# Side-chain swaps in a minibinder against bacterial Xaa-Pro aminopeptidase

Target, bacterial Xaa-Pro aminopeptidase: MLMDVGAEYGNYASDMTRCIPVSGRFTGRQRAVYNAVLSVMQDAMKLLRPGVSLHDYHKEVGDLMTAQLLDLKLIDRHDVEKQNPAWPAYKKYFMHGTSHFIGLDVHDVGHWHEPIAPGHVFTVEPGMYIREENLGIRLENDIVITEDGFHDLMAHIPLEADAIESAMNV

Starting minibinder: QVFDDEDYERSTDPDDDGSYVRVRLTKFLGDDDDDRRLVVTLKFKDGDFDEAFEVAIEIALEVFPDRDAIVVIPIRAN

Backbone model:
């Protein structure tokens, strides 16, 4: 079975990820999940700043994901209230890290412990994987950290659900 | 019915020595027990992410028959 689950999470080689609906249109449910992941991604990009610890950053993104899962009714307040802090309820649907350091060179997971500084490049790659619905979304951009914000290296590539559908229906 | 079309793949060849963008088209990261998983690897010498994404869409529409599926398109620069 899923000895291979670890291998799926080991797909650290990507720098950009998009998801497309094969039919050319997201169903209502697909779009709701897509937009939830996109909301987390966009908010997460705003949280990566010099002076923020990656540990605290990942915890904050976990809170963002929790809010989205509550809105989707994939978890409820009881799940959150009774969760193990070491394995929060959102990890049922989002079990990998949101960001890792990539710099301008080949990724090395051991380097992600460095303090966040201007000029650093990080992935931002939240996902939501709902096996009971046969539905999974991961969206990933790379950003360059600046003194007061970030520069999104993939800003010109379709990301919003409507833009994805437009790109498919040329 | 909509299936989770997730699939994993680790068949990359890191020996290429040029500037390129690599795209791996798989079913969404599912653990489907069907051993006939479809994986398409595209390499774009001197390509960029938006070109790779446009081509990946065209190929995904031709090779993935499940019209209810979501296809995950991870793209890597060399």

All structures and outcomes described here come from computation, not from laboratory measurement.

## 1. L29K, F53R and L61F

The variant carrying L29K, F53R and L61F comes out far behind the starting design, the initial reference, in the prediction. In the reference, the binder's loop residue L29 has no steady target contact, while in its helix F53 rests against target R18, I20, P158 and I164, and L61 against target V22 and M168. The variant cannot be placed reliably. A positive charge in a largely nonpolar patch beside target R18 is a plausible cause, although the swaps are not separated.

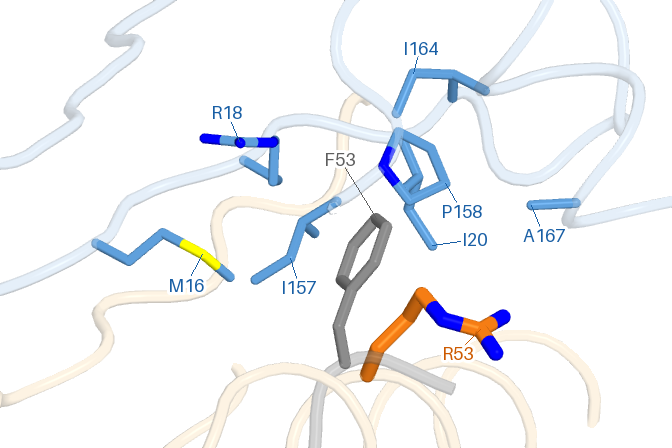
F53R overlaid on the reference pose, with the old side chain gray, the new one orange and target residues, including R18, I20, P158 and I164, blue. In every panel, a dashed line is a polar contact in that particular model; a bond that most other predictions lack is treated as absent in the text.

## 2. F49S

F49S is predicted to impair binding. The helix residue F49 lies against target M16, M154 and I157, whereas serine reaches only M16. The binder shifts, and its R76 meets target D15 and the backbone of M16 but also approaches the like-charged R138. These new contacts apparently do not make up for the lost nonpolar coverage.

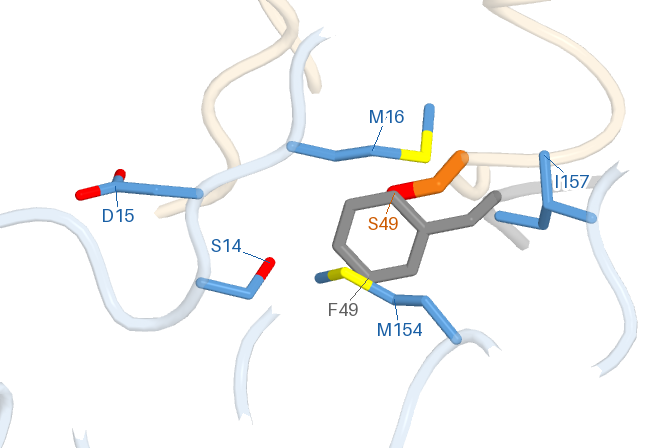
F49S beside target M16, M154 and I157.

## 3. I73Q

The calculation strongly disfavors I73Q. Binder I73, in the third strand, pairs its backbone with target R18 and sets its side chain against target I20. With glutamine, no dependable binding arrangement emerges. Glutamine can form the same backbone bond, so the likely problem is a polar amide against a hydrocarbon surface.

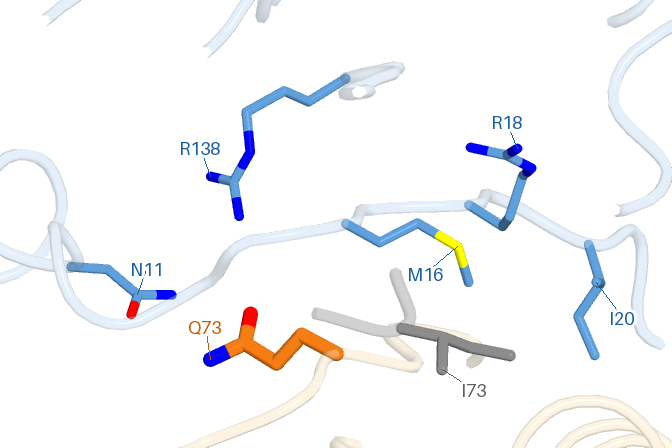
I73Q overlaid on the reference pose, near target M16, R18 and I20.

## 4. E6D, F53S and I70T

Together, E6D, F53S and I70T are predicted to impair binding severely. In the reference, strand residue I70 nestles among target C19, I20, P21, F26, Q30, L135 and I137, and loop residue E6 lies near the like-charged target E8. The variant's placement is uncertain. Aspartate keeps that charge, while serine and threonine make two nonpolar contact points smaller and polar, which probably matters more.

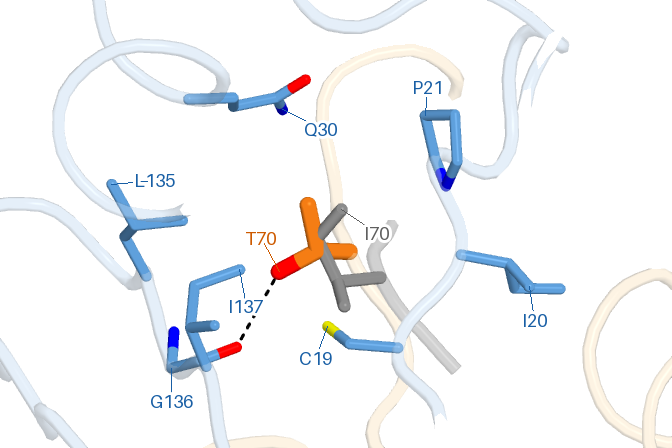
I70T among target C19, P21, Q30, L135 and I137.

## 5. D31N and I75Y

The pair D31N and I75Y is strongly disfavored by the calculation. Binder D31 sits in a loop without lasting target contact, whereas strand residue I75 both pairs with the backbone of target M16 and leans against that residue. No reliable complex is obtained. Tyrosine may be too bulky here, though a contribution from D31N cannot be excluded.

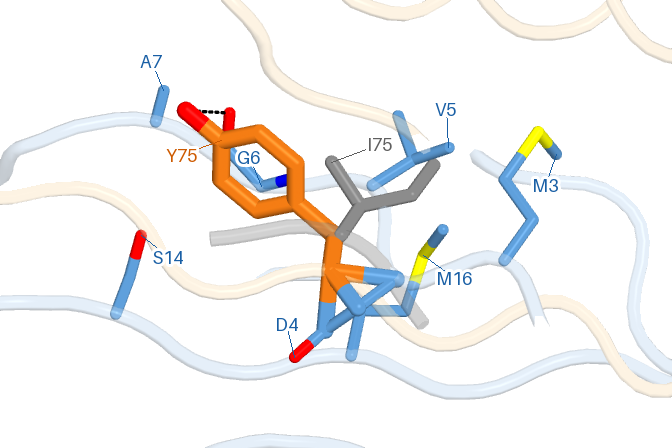
I75Y near target V5, S14 and M16.

## 6. F3I, F53H and I70V

With F3I, F53H and I70V, the design falls far behind in the prediction. Binder F3 touches target N134 from a loop, while F53 and I70 occupy two largely nonpolar patches. The variant has no well-defined position on the target. Histidine is more polar than phenylalanine and valine is shorter than isoleucine, so both patches may be less well filled, but the individual effects are unknown.

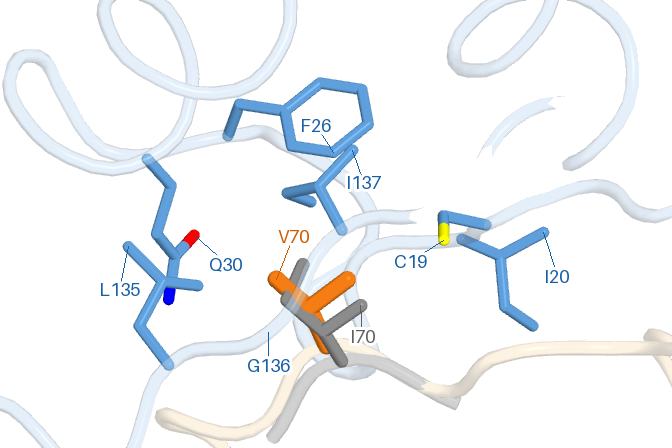
I70V among target C19, F26, L135 and I137.

## 7. L29W and F53E

Combining L29W with F53E is predicted to impair binding greatly. Binder L29 has no steady contact to lose, but F53E puts a carboxylate where the ring covered target I20, P158 and I164. The model finds no convincing arrangement, suggesting that any attraction to target R18 fails to repay the burial of a charge. The tryptophan's role remains unresolved.

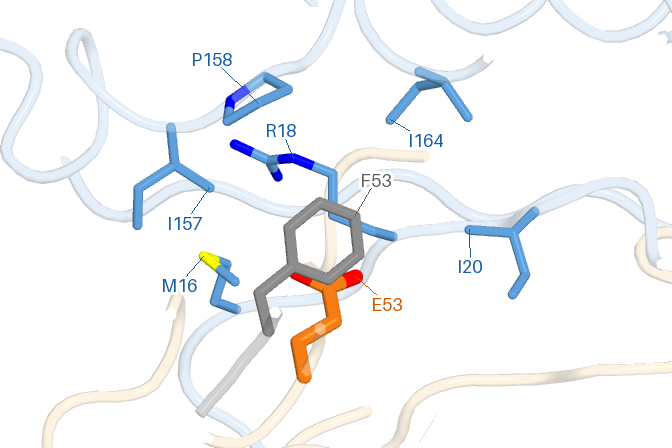
F53E overlaid on the reference pose, with target R18, I20, P158 and I164.

## 8. I73E

I73E comes out far behind the reference in the prediction. Like glutamine, glutamate replaces the hydrocarbon that meets target I20 and leaves the binder without a reliable placement. The two single swaps together suggest that this position needs a nonpolar side chain, despite the positive target R18 nearby.

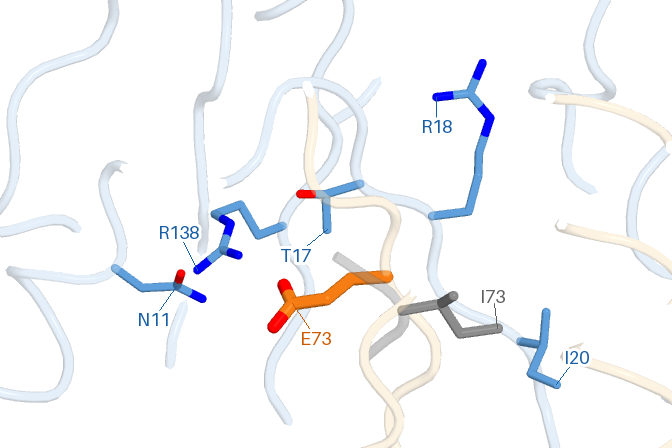
I73E overlaid on the reference pose, near target R18, I20 and R138.

## 9. F53I and I57V

The calculation heavily disfavors F53I with I57V. These binder residues lie one helical turn apart and share target I20, with I57 also reaching target M168. Both replacements are nonpolar, yet no trustworthy complex results. Hydrophobicity alone therefore seems insufficient on this helix face, where volume or shape probably counts too.

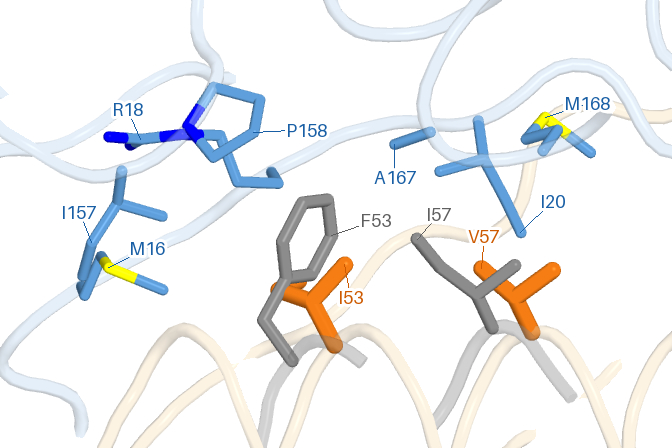
F53I and I57V overlaid on the reference pose, facing target I20, P158 and M168.

## 10. V72W

V72W leaves predicted binding essentially unchanged, and the starting design remains the reference. Valine at this strand position touches target C19. Tryptophan also reaches target Y129, G136 and R138 and hydrogen-bonds to the G136 backbone. The binder shifts, bringing its R76 to target D15 and M16 and near the like-charged R138. That repulsion may offset the added contacts, which bring no net gain.

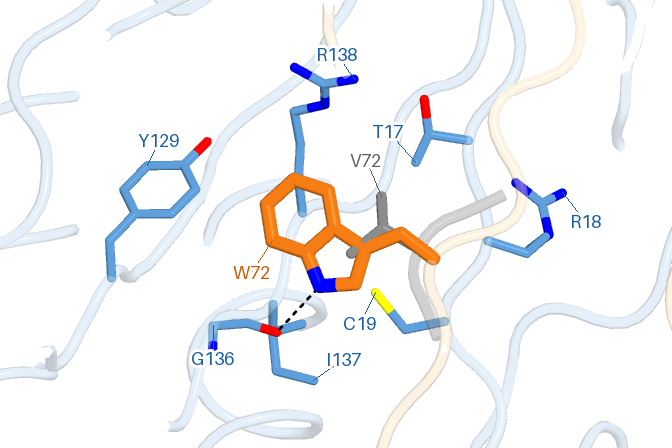
V72W with target C19, Y129, G136 and R138.

## 11. K43E

K43E is predicted to improve binding, and this variant becomes the reference. Neither lysine nor glutamate at this position in the second strand makes steady contact with the target. Elsewhere, binder R76 gains a contact with target D15, and binder I57 loses its contact with target M168. These small changes do not explain the gain.

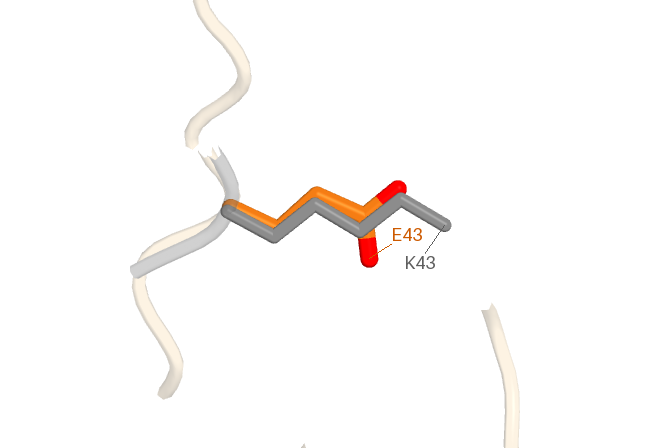
K43E, with no target residue close enough to be drawn.

## 12. R22H and V72A

Added to K43E, the swaps R22H and V72A come out ahead in the prediction, and both are carried forward. Binder position 22, in the first strand, has no steady target contact before or after. Alanine at 72 only grazes target R18 and C19, while binder I57 regains target M168. The smaller side chain may let the binder settle, but tryptophan was also tolerated there, and the gain could equally come from R22H.

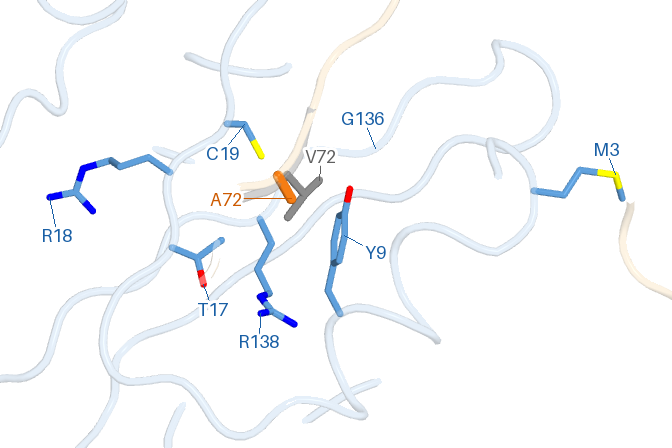
V72A near target T17, R18 and C19.

## 13. V71M

V71M is disfavored by the calculation relative to the new reference. This strand residue keeps its backbone pairing with target I20, but the binder shifts, its F3 meeting target Y12 and its D50 meeting target I157. The contacts offer no clear explanation. One possibility is that β-branched valine supports the strand better than flexible methionine.

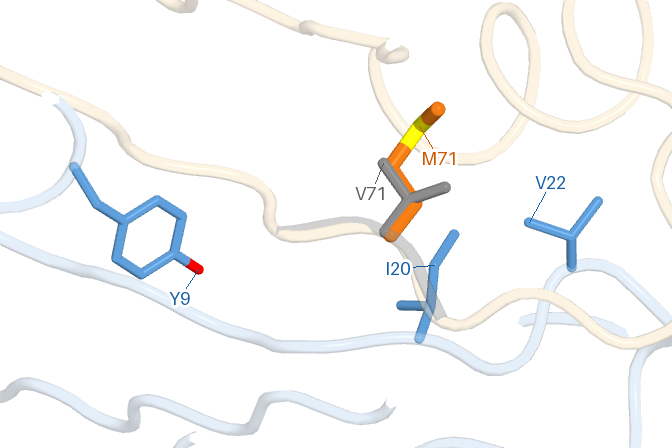
V71M beside target Y9, I20 and V22.

## 14. D50R, F53Y and R76L

The variant with D50R, F53Y and R76L comes out behind in the prediction. Helix residue D50 only brushes target H156 and I157, whereas arginine lies against both and hydrogen-bonds to the H156 backbone. Tyrosine at 53 keeps target R18 and I20 but trades P158 and I164 for M16 and I157. Leucine at strand position 76 exchanges faint contact with target A13, S14 and D15 for contact with Y12. The ring's withdrawal from P158 and I164 may outweigh the gains, although no swap is isolated.

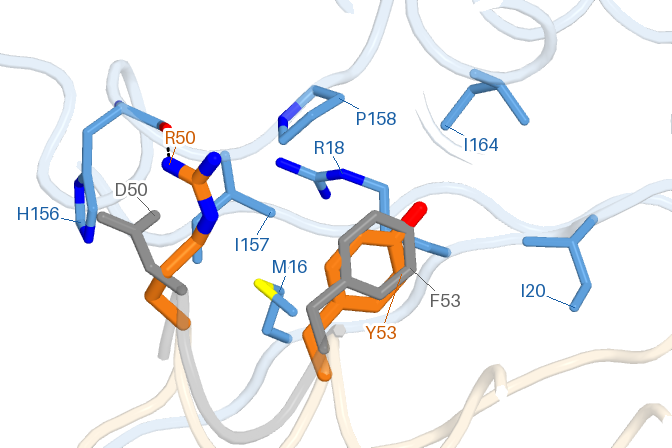
F53Y and D50R with target R18, I20, H156, I157, P158 and I164.

## 15. D35V and R67P

D35V with R67P is predicted to impair binding sharply. Both are in binder loops: D35 has no steady target contact, while R67 lies against target S23 and shares a backbone hydrogen bond with it. The variant cannot be positioned with confidence. Proline lacks an amide hydrogen and restricts the backbone, so it plausibly disrupts this pairing, though D35V may contribute.

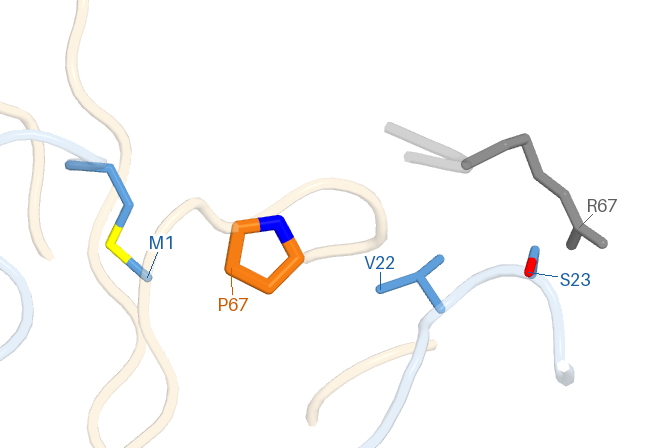
R67P overlaid on the reference pose, beside target V22 and S23.

## 16. P74D, R76T and A77I

The calculation favors the combination of P74D, R76T and A77I, and all three are kept. The original residues, toward the end of the third strand, only skim the target. Binder D74 now hydrogen-bonds to target T17 and forms a salt bridge with R138, despite lying near the like-charged E140. Binder T76 hydrogen-bonds to target D15, and I77 extends the backbone pairing to target S14.

The binder also shifts: its F28 meets target Y129 and G136, its R24 approaches the like-charged target R138, and its I70 loses target I20. Longer strand pairing with matched polar partners probably explains the gain, which belongs to the three swaps jointly.

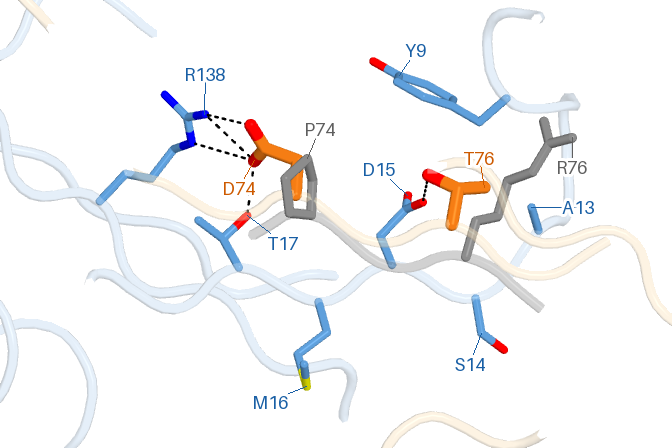
P74D and R76T with target S14, D15, T17 and R138.

## The final design and what the predictions favor

Variant 16 is the best design overall and comes out far ahead of the start in the prediction, with a confidently modelled interface. It carries R22H, K43E, V72A, P74D, R76T and A77I.

Final sequence: QVFDDEDYERSTDPDDDGSYVHVRLTKFLGDDDDDRRLVVTLEFKDGDFDEAFEVAIEIALEVFPDRDAIVAIDITIN

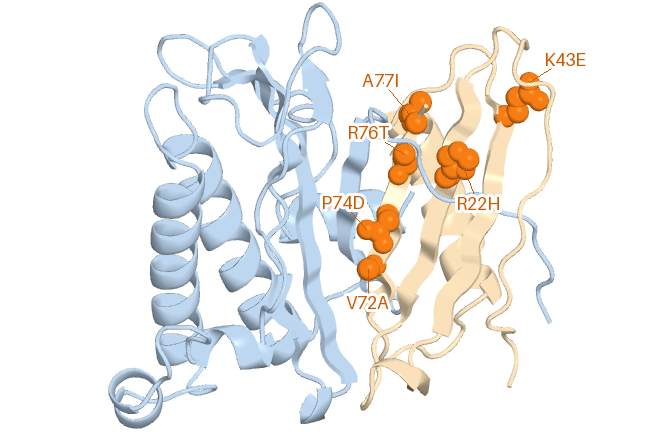
The whole final complex, with the target pale blue, the binder pale orange and the side chains that differ from the start as orange spheres.

The predictions favor a binder that pairs its backbone along target residues S14 to S23, using its positions 67, 69, 71, 73, 75 and 77. Along this stretch they favor isoleucine at 70, 73 and 75 against nonpolar surfaces, valine over methionine at 71, and the combination of aspartate at 74, threonine at 76 and isoleucine at 77 where the target offers polar partners. Position 72 accepts both small and large side chains. In the final model, binder loop residues add peripheral contacts, including salt bridges from D32 and D35 to target R131.

On the helix, the favored face is large and nonpolar, with F49, F53, I57 and L61 covering target M16, I20, V22, I157, P158, I164 and M168. Single swaps support binder F49, V71 and I73 directly. The case for F53 is consistent but indirect, since every replacement comes with other swaps.

The predictions argue against polar or charged side chains at the nonpolar anchors and against shrinking the helix face. More tentatively, they disfavor tyrosine at 75 and proline at 67. Extra contacts alone are not enough: the favored designs keep the nonpolar anchors intact, and the best also extends the strand pairing beside them.